Nanobody design against a GCN5 family acetyltransferase from the Burkholderia cepacia complex

Target: MHFRSAVVSDLASIEELLRINGLPTEGVAEHMTNFVVAEELSAVVGCGGIEYYDNFALIRSVAVAEHARGSGLGKSIVSHLLTACRAHAVQSVCLLTTTAEEYFAGLGFVRVARHEVPPSLLASSQFQGVCPGSATAMLMAL

Starting nanobody, numbered sequentially along the chain: QVQLVESGGGLVQAGGSLRLSCAASGSTSNIIFMGWYRQAPGKQRELVAAILSSGRINYADSVKGRFTLSRDNAKNTVYLQMNSLKPEDTAVYYCNVLRGRSYWGQGTQVTVSS

This is the structural model for those sequences.
Amino acid sequence: MHFRSAVVSDLASIEELLRINGLPTEGVAEHMTNFVVAEELSAVVGCGGIEYYDNFALIRSVAVAEHARGSGLGKSIVSHLLTACRAHAVQSVCLLTTTAEEYFAGLGFVRVARHEVPPSLLASSQFQGVCPGSATAMLMAL
Amino acid sequence: QVQLVESGGGLVQAGGSLRLSCAASGSTSNIIFMGWYRQAPGKQRELVAAILSSGRINYADSVKGRFTLSRDNAKNTVYLQMNSLKPEDTAVYYCNVLRGRSYWGQGTQVTVSS
């Protein structure tokens, strides 16, 4: 398993992986330089991305191919993304999740109401209707 | 800006107790949450406990049942009562206030001897 920064030629693979996982693809191309991919035998089997807004980062689009699930790959992707956030000296990280609230709470994320989300993050399409309204917003101070 | 005044750290034997205090002053409107993080040598900073403006409190699993976070709303002050301390609780504890920016205290050392 090899982790690397995404390159332009990865866009189609990332978008397909997101579609198969029922995740939105809007904004992926725009933020492509802040995506990471997990590679197995030269195939993209996982991805995740970051959007940066002032002192905040939004983690988005964490997906793992079905055959690679259950091996902790999603956790490894999130770990790589958090390392990148720390290297960029952002002051906190936000995400939206429908299914992994307990996992992120264990990493130090705090559930917040949508109206408690820092305003600069509202520029993201993820908060403008792309992610479902039922998704839980979570925030972690770095 | 926000100013944070921390107190309460120190050296204690395992099984003992300490109480940390953090008062926020300055531009304290629109606080998202307030609480404590800690960092042990060679480790990344981790959440200990945080209280949201709503009063809801999140605890790290490793401290649930032993640590209690409370807030004096009138003073924007949080208190962390740390009971049944273990050597694994040894760290620098940082008060944190999150609003538009993240504000950190200077850190206070908590050392739990076995």
């Amino acid at each position: 398993m090899h982790f690397r920064s995404a390159v332009v030629s990865d866009l189609a693979s990332i978008e397909e992986l997101l579609r198969i996982n029922g995740l939105p693809t809007e904004g992926v191309a725009e933020h492509m330089t802040n995506f990471v991919v997990a590679e197995e035998l030269s195939a993209v089997v996982g991805c995740g991305g970051i959007e940066y807004y002032d002192n905040f980062a939004l983690i988005r689009s964490v997906a793992v191919a079905e055959h690679a699930r259950g091996s902790g790959l999603g956790k490894s992707i999130v770990s790589h993304l958090l390392t990148a956030c720390r290297a960029h000296a952002v002051q906190s990280v936000c995400l939206l999740t429908t299914t992994a609230e307990e996992y992120f709470a264990g990493l130090g994320f705090v559930r917040v109401a949508r109206h408690e989300v820092p305003p600069s993050l509202l520029a993201s399409s993820q908060f403008q209707g792309v992610c479902p309204g039922s998704a839980t917003a979570m925030l972690m101070a770095l | 800006q926000v100013q944070l005044v921390e107190s309460g750290g120190g050296l204690v034997q395992a099984g003992g107790s300490l109480r940390l205090s953090c008062a926020a002053s300055g531009s304290t409107s629109n606080i998202i949450f307030m609480g404590w993080y800690r960092q042990a040598p060679g480790k990344q900073r981790e959440l200990v406990a945080a209280i949201l403006s709503s009063g809801r409190i999140n605890y790290a699993d490793s401290v649930k049942g032993r640590f209690t976070l409370s807030r004096d709303n009138a003073k924007n002050t949080v208190y962390l009562q740390m009971n049944s301390l273990k050597p694994e609780d040894t760290a620098v504890y940082y008060c944190n206030v999150l609003r538009g920016r993240s504000y950190w205290g200077q850190g206070t050392q908590v050392t739990v001897s076995s």

All structures and effects on binding were computed rather than measured.

Candidate 1. The CDR3 replacements N96→S, L98→S and R101→N were predicted to strengthen binding over the starting design. The shorter S98 gave up leucine's packing against target S92 and L139, while positions 96 and 101 remained marginal contacts. Nearby, the binder's G100 backbone gained a hydrogen bond to target S92, and binder S102 gained one to the target's Q91 backbone. These bonds may have offset the lost packing. This candidate became the reference, the best design so far.

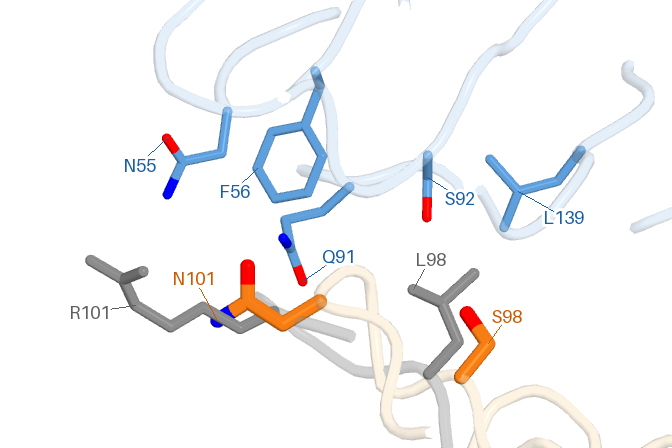
L98→S and R101→N near target N55, F56, Q91, S92 and L139, with old side chains gray, new ones orange and target residues blue. Each close-up shows one of several predicted models, with close polar atoms joined by dashes; the text goes by what most predictions agree on, which may be fewer bonds.

Candidate 2. F33→W in CDR1, S53→G in CDR2 and S102→N in CDR3 were expected to hurt binding greatly. No reliable complex emerged. In the reference, F33 lay against target V110 and A141, S53 hydrogen-bonded to target E116, and S102 to target Q91. Glycine has no hydroxyl to offer, and the larger residues may have crowded their sites. The reference was kept.

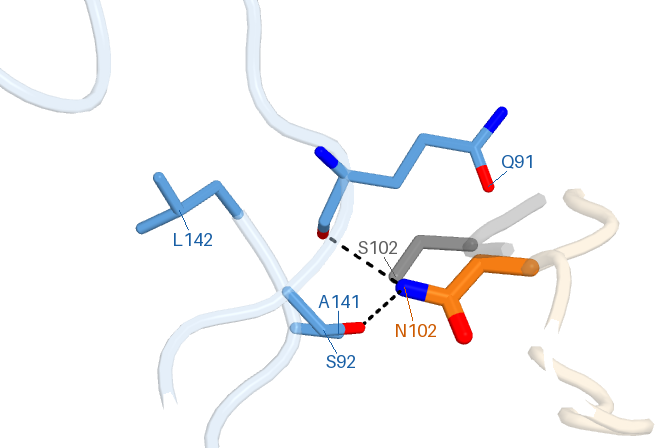
S102→N beside target Q91, S92, A141 and L142.

Candidate 3. A large predicted gain in binding followed S98→L and G100→S in CDR3. The restored leucine again packed against the target's strand residues S92 and L139, and the backbone hydrogen bond at position 100 moved from target S92 to N55. Binder I32 regained target P118, and framework Y37 bonded to the target's G108 backbone. Renewed hydrophobic packing plausibly contributed, though neither replacement was tested alone. Both entered the reference.

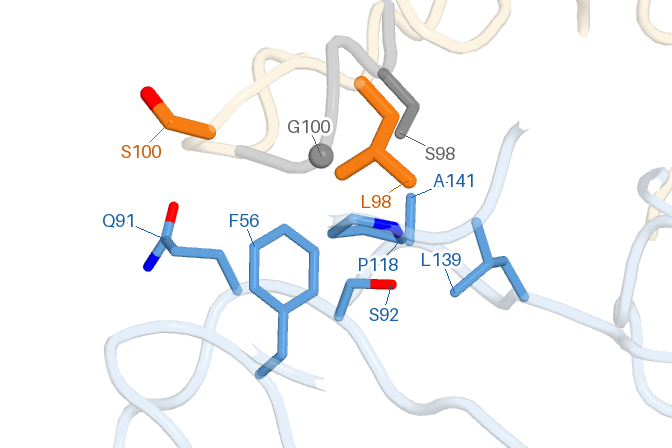
G100→S and S98→L near target F56, Q91, S92, P118, L139 and A141.

Candidate 4. F33→R in CDR1 with N58→T in CDR2 was predicted to weaken binding sharply, and was dropped. The binding mode became uncertain. F33 had covered target V110 and A141, a nonpolar surface ill suited to arginine's charge. N58 had rested on V110 and hydrogen-bonded to the target's R111 backbone, which the shorter threonine might not reach.

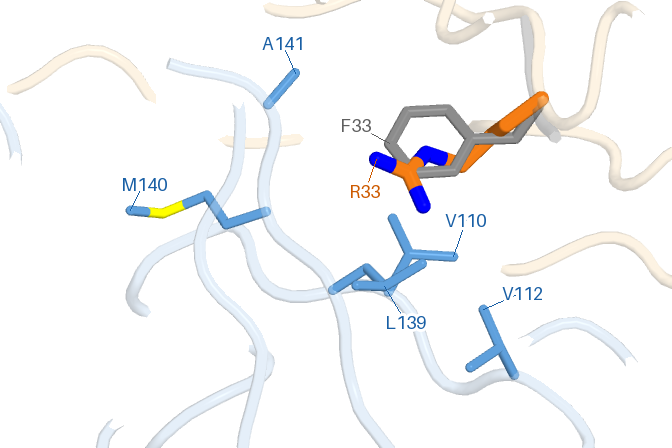
F33→R, overlaid on the reference pose, with target V110, V112, L139, M140 and A141.

Candidate 5. I32→A in CDR1, together with R99→T and S102→T in CDR3, was expected to hurt considerably. The model settled on no dependable placement. Alanine would cover less of target P118 and L139 than isoleucine had, and threonine's extra methyl might disturb the hydrogen bonds from S102 to target Q91 and L142. R99 had only grazed target F56. The reference stood.

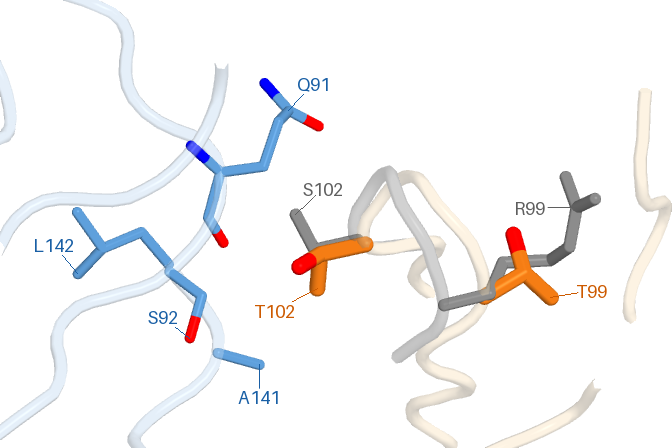
S102→T and R99→T, overlaid on the reference pose, near target Q91, S92, A141 and L142.

Candidate 6. With S100→M and S102→M in CDR3, predicted binding weakened greatly. No credible pose remained. S100 had bonded to target N55 through its backbone, which methionine could in principle also do. At 102, however, a long nonpolar side chain displaced a small hydroxyl-bearing one beside target Q91, making it the likelier cause. Neither was retained.

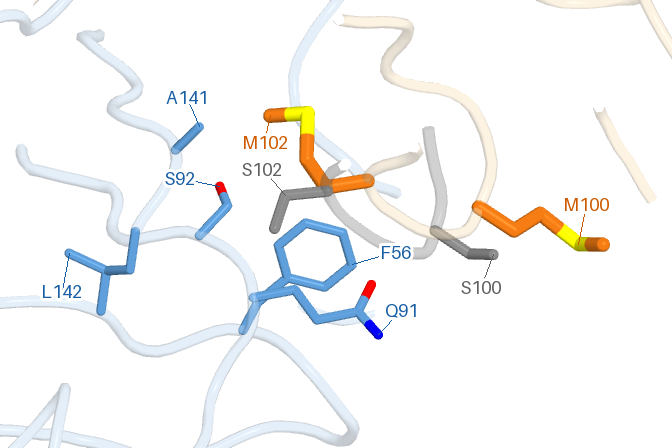
S102→M and S100→M near target F56, Q91, S92, A141 and L142.

Candidate 7. I32→L in CDR1 and R56→E in CDR2 were predicted to weaken binding substantially. L32 kept target P118 but lost L139. R56 had formed a salt bridge with the target's helix residue E116 and a hydrogen bond to its R111 backbone, whereas E56 made no lasting contact, as might be expected of an acid placed near another. New bonds from binder S53 and S54 to E116 evidently did not compensate, and the reference was unchanged.

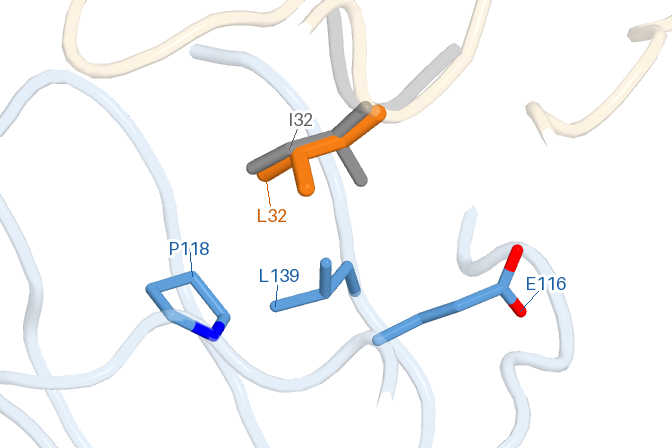
I32→L beside target E116, P118 and L139.

Candidate 8. The CDR2 pair L52→R and R56→Q was expected to hurt binding. R52 kept leucine's packing on target V112 and took over the E116 salt bridge and the R111 backbone bond, while Q56 disengaged. Binder S54 and N58 also lost their hydrogen bonds to the target. Relocating the positive charge thus seemed to cost neighboring interactions, and the pair was set aside.

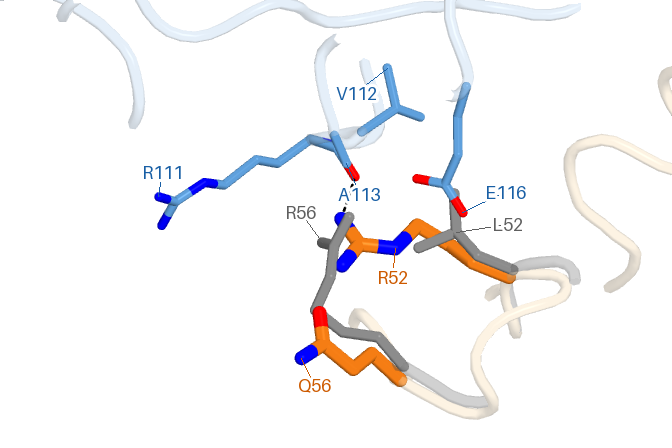
L52→R and R56→Q near target R111, V112, A113 and E116.

Candidate 9. R99→G and N101→R in CDR3 were predicted to strengthen binding. Position 99 stayed at the fringe of target F56. R101 packed on target Q91, as asparagine had, but lacked its hydrogen bond to target N55, and binder L98 extended its packing to target A141. These small shifts did not clearly explain the gain. The candidate became the reference.

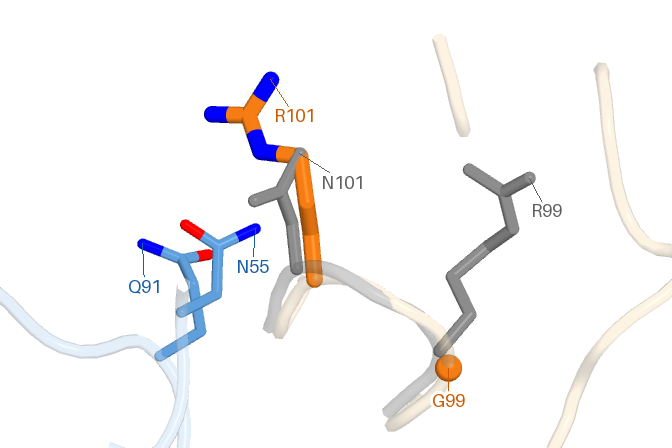
N101→R and R99→G near target N55 and Q91.

Candidate 10. Binding was expected to suffer heavily from S54→N in CDR2 and S102→E in CDR3. The nanobody could not be placed reliably. S54 had only brushed target E116, whereas S102 had engaged both the side chain and backbone of target Q91, so the longer, charged glutamate was the stronger suspect. Both replacements were discarded.

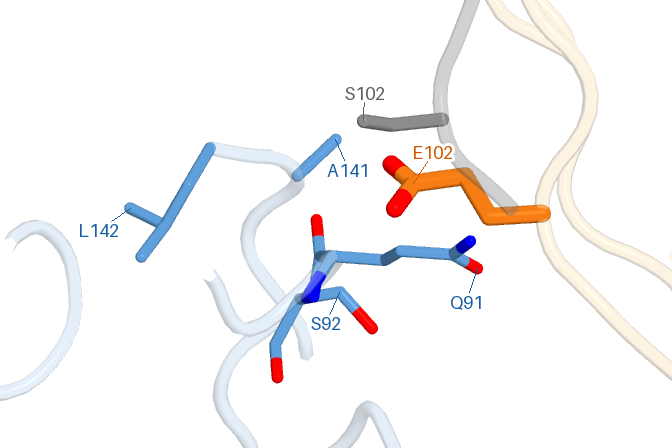
S102→E in the binder, beside target Q91, S92, A141 and L142.

Candidate 11. L98→K, S100→D and R101→Q, all in CDR3, brought a large predicted weakening. The pose was unresolved. Lysine would put a charge where leucine had covered target S92, L139 and A141, probably a costly burial. The simultaneous changes beside target N55 and Q91 could also have contributed. The reference was retained.

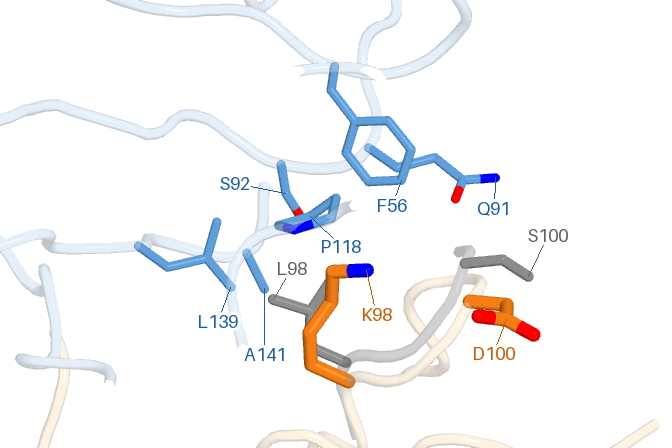
L98→K and S100→D near target F56, Q91, S92, P118, L139 and A141.

Candidate 12. F33→N, N58→Q and L98→F, spanning all three CDRs, were expected to hurt severely. No convincing complex formed. Asparagine removed the aromatic ring from target V110, glutamine lengthened the side chain that had reached the target's R111 backbone, and phenylalanine added bulk over target L139 and A141. Any of these could have been responsible, and none was kept.

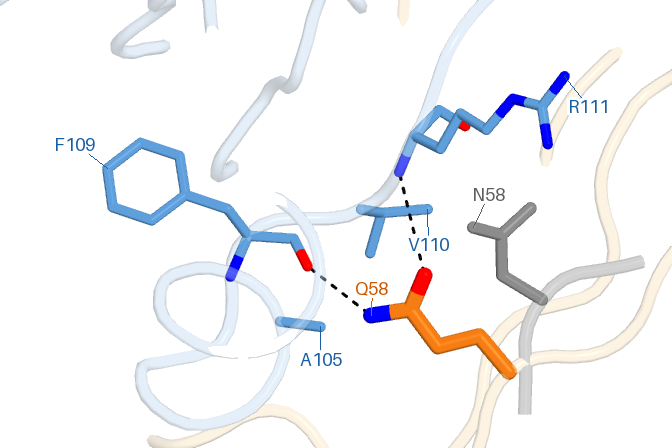
N58→Q beside target A105, F109, V110 and R111.

Candidate 13. For L98→I and G99→D in CDR3, the prediction was much weaker binding. I98 still lay on target L139 and A141 but exchanged S92 for F56, which D99 hardly contacted. Binder I32 lost target L139, A50 lost V110, and N58 lost its bond to R111, although S53 gained bonds to E116. Isoleucine's different branching or the loss of glycine's flexibility may have shifted the whole nanobody. The reference stayed.

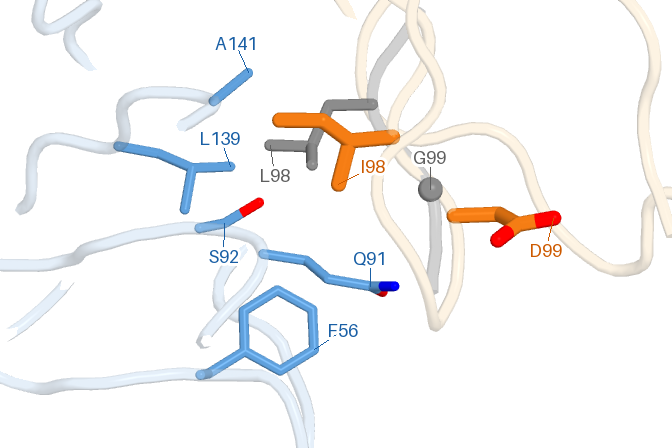
L98→I and G99→D near target F56, Q91, S92, L139 and A141.

Candidate 14. F33→W in CDR1 and L52→W in CDR2 were predicted to weaken binding greatly. The resulting placement could not be trusted. F33 and L52 had sat on target V110 and V112, respectively, and tryptophans may have been too bulky for this stretch of loop despite their suitable hydrophobicity. The candidate was not taken further.

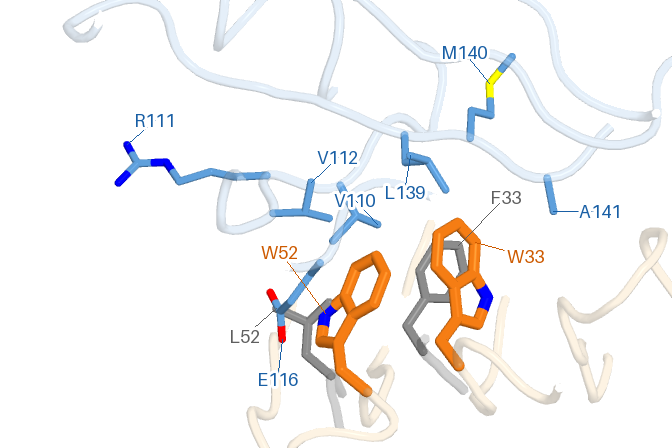
L52→W and F33→W near target V110, R111, V112, E116, L139, M140 and A141.

Candidate 15. L98→Y with S100→G in CDR3 was expected to hurt markedly. No well-defined pose was found. Glycine at 100 had been compatible with a bound pose earlier, so suspicion fell more on tyrosine, whose ring and hydroxyl may not have fitted over target S92, L139 and A141. The reference remained in place.

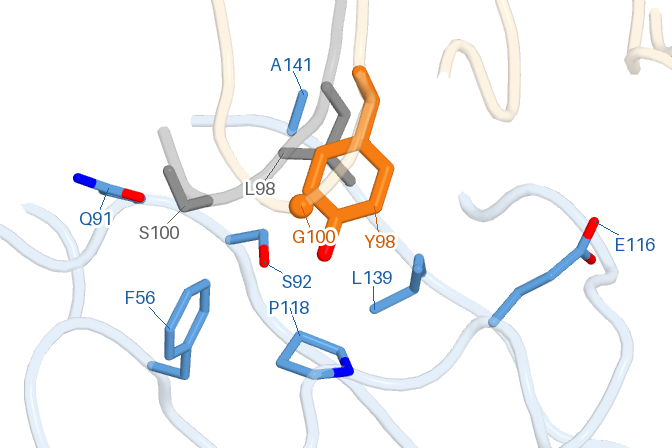
L98→Y and S100→G near target F56, Q91, S92, E116, P118, L139 and A141.

Candidate 16. S53→A in CDR2 and S96→I in CDR3 were expected to help binding. A53 gave up only a glancing contact with target E116. I96 packed on target A141, which serine had scarcely reached, taking over that contact from binder L98. Better nonpolar coverage of A141 was a plausible explanation, although the replacements were not separated. Both were carried forward.

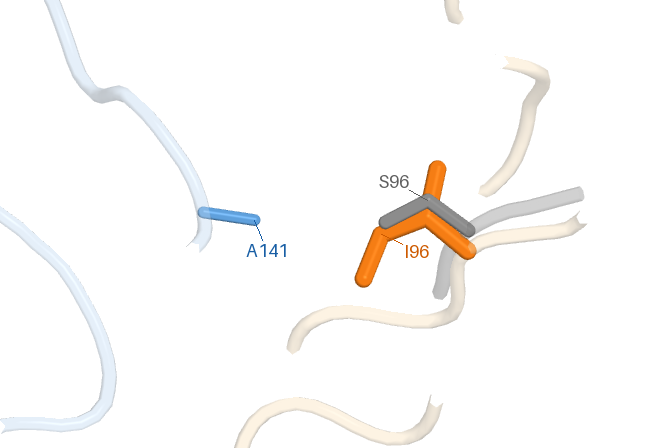
S96→I beside target A141.

Candidate 16 was the best design overall and was predicted to bind far more strongly than the start, with a confidently modelled interface. Its net replacements were S53→A, N96→I, R99→G and G100→S.

Final nanobody: QVQLVESGGGLVQAGGSLRLSCAASGSTSNIIFMGWYRQAPGKQRELVAAILASGRINYADSVKGRFTLSRDNAKNTVYLQMNSLKPEDTAVYYCIVLGSRSYWGQGTQVTVSS

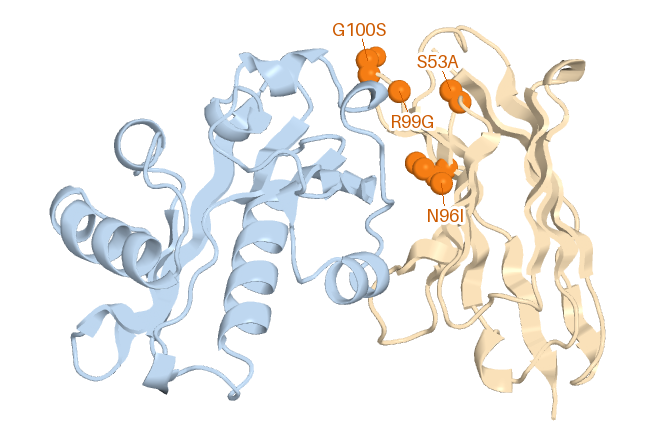
The final complex, with the target pale blue, the binder pale orange and side chains that differ from the start as orange spheres.

The predictions favored a binder that covered the target's nonpolar surface with closely fitting side chains: I32 on P118 and L139; F33, L47 and A50 on V110; L52 on V112; I96 and W104 on A141; and L98 on S92 and L139. Around this patch they favored a positive R56 pairing with target E116, the amide of N58 bonding to the target's R111 backbone, and a small, hydrogen-bonding S102 against target Q91. Framework Y37 and W104 and the S100 backbone supplied further hydrogen bonds, while binder positions 53 and 99 did well with minimal side chains.

The predictions disfavored candidates with charges or larger aromatics at binder positions 33, 52 or 98, with R56 removed, or with anything larger than serine at 102. Because replacements always came in groups, these preferences remained inferences about the individual positions.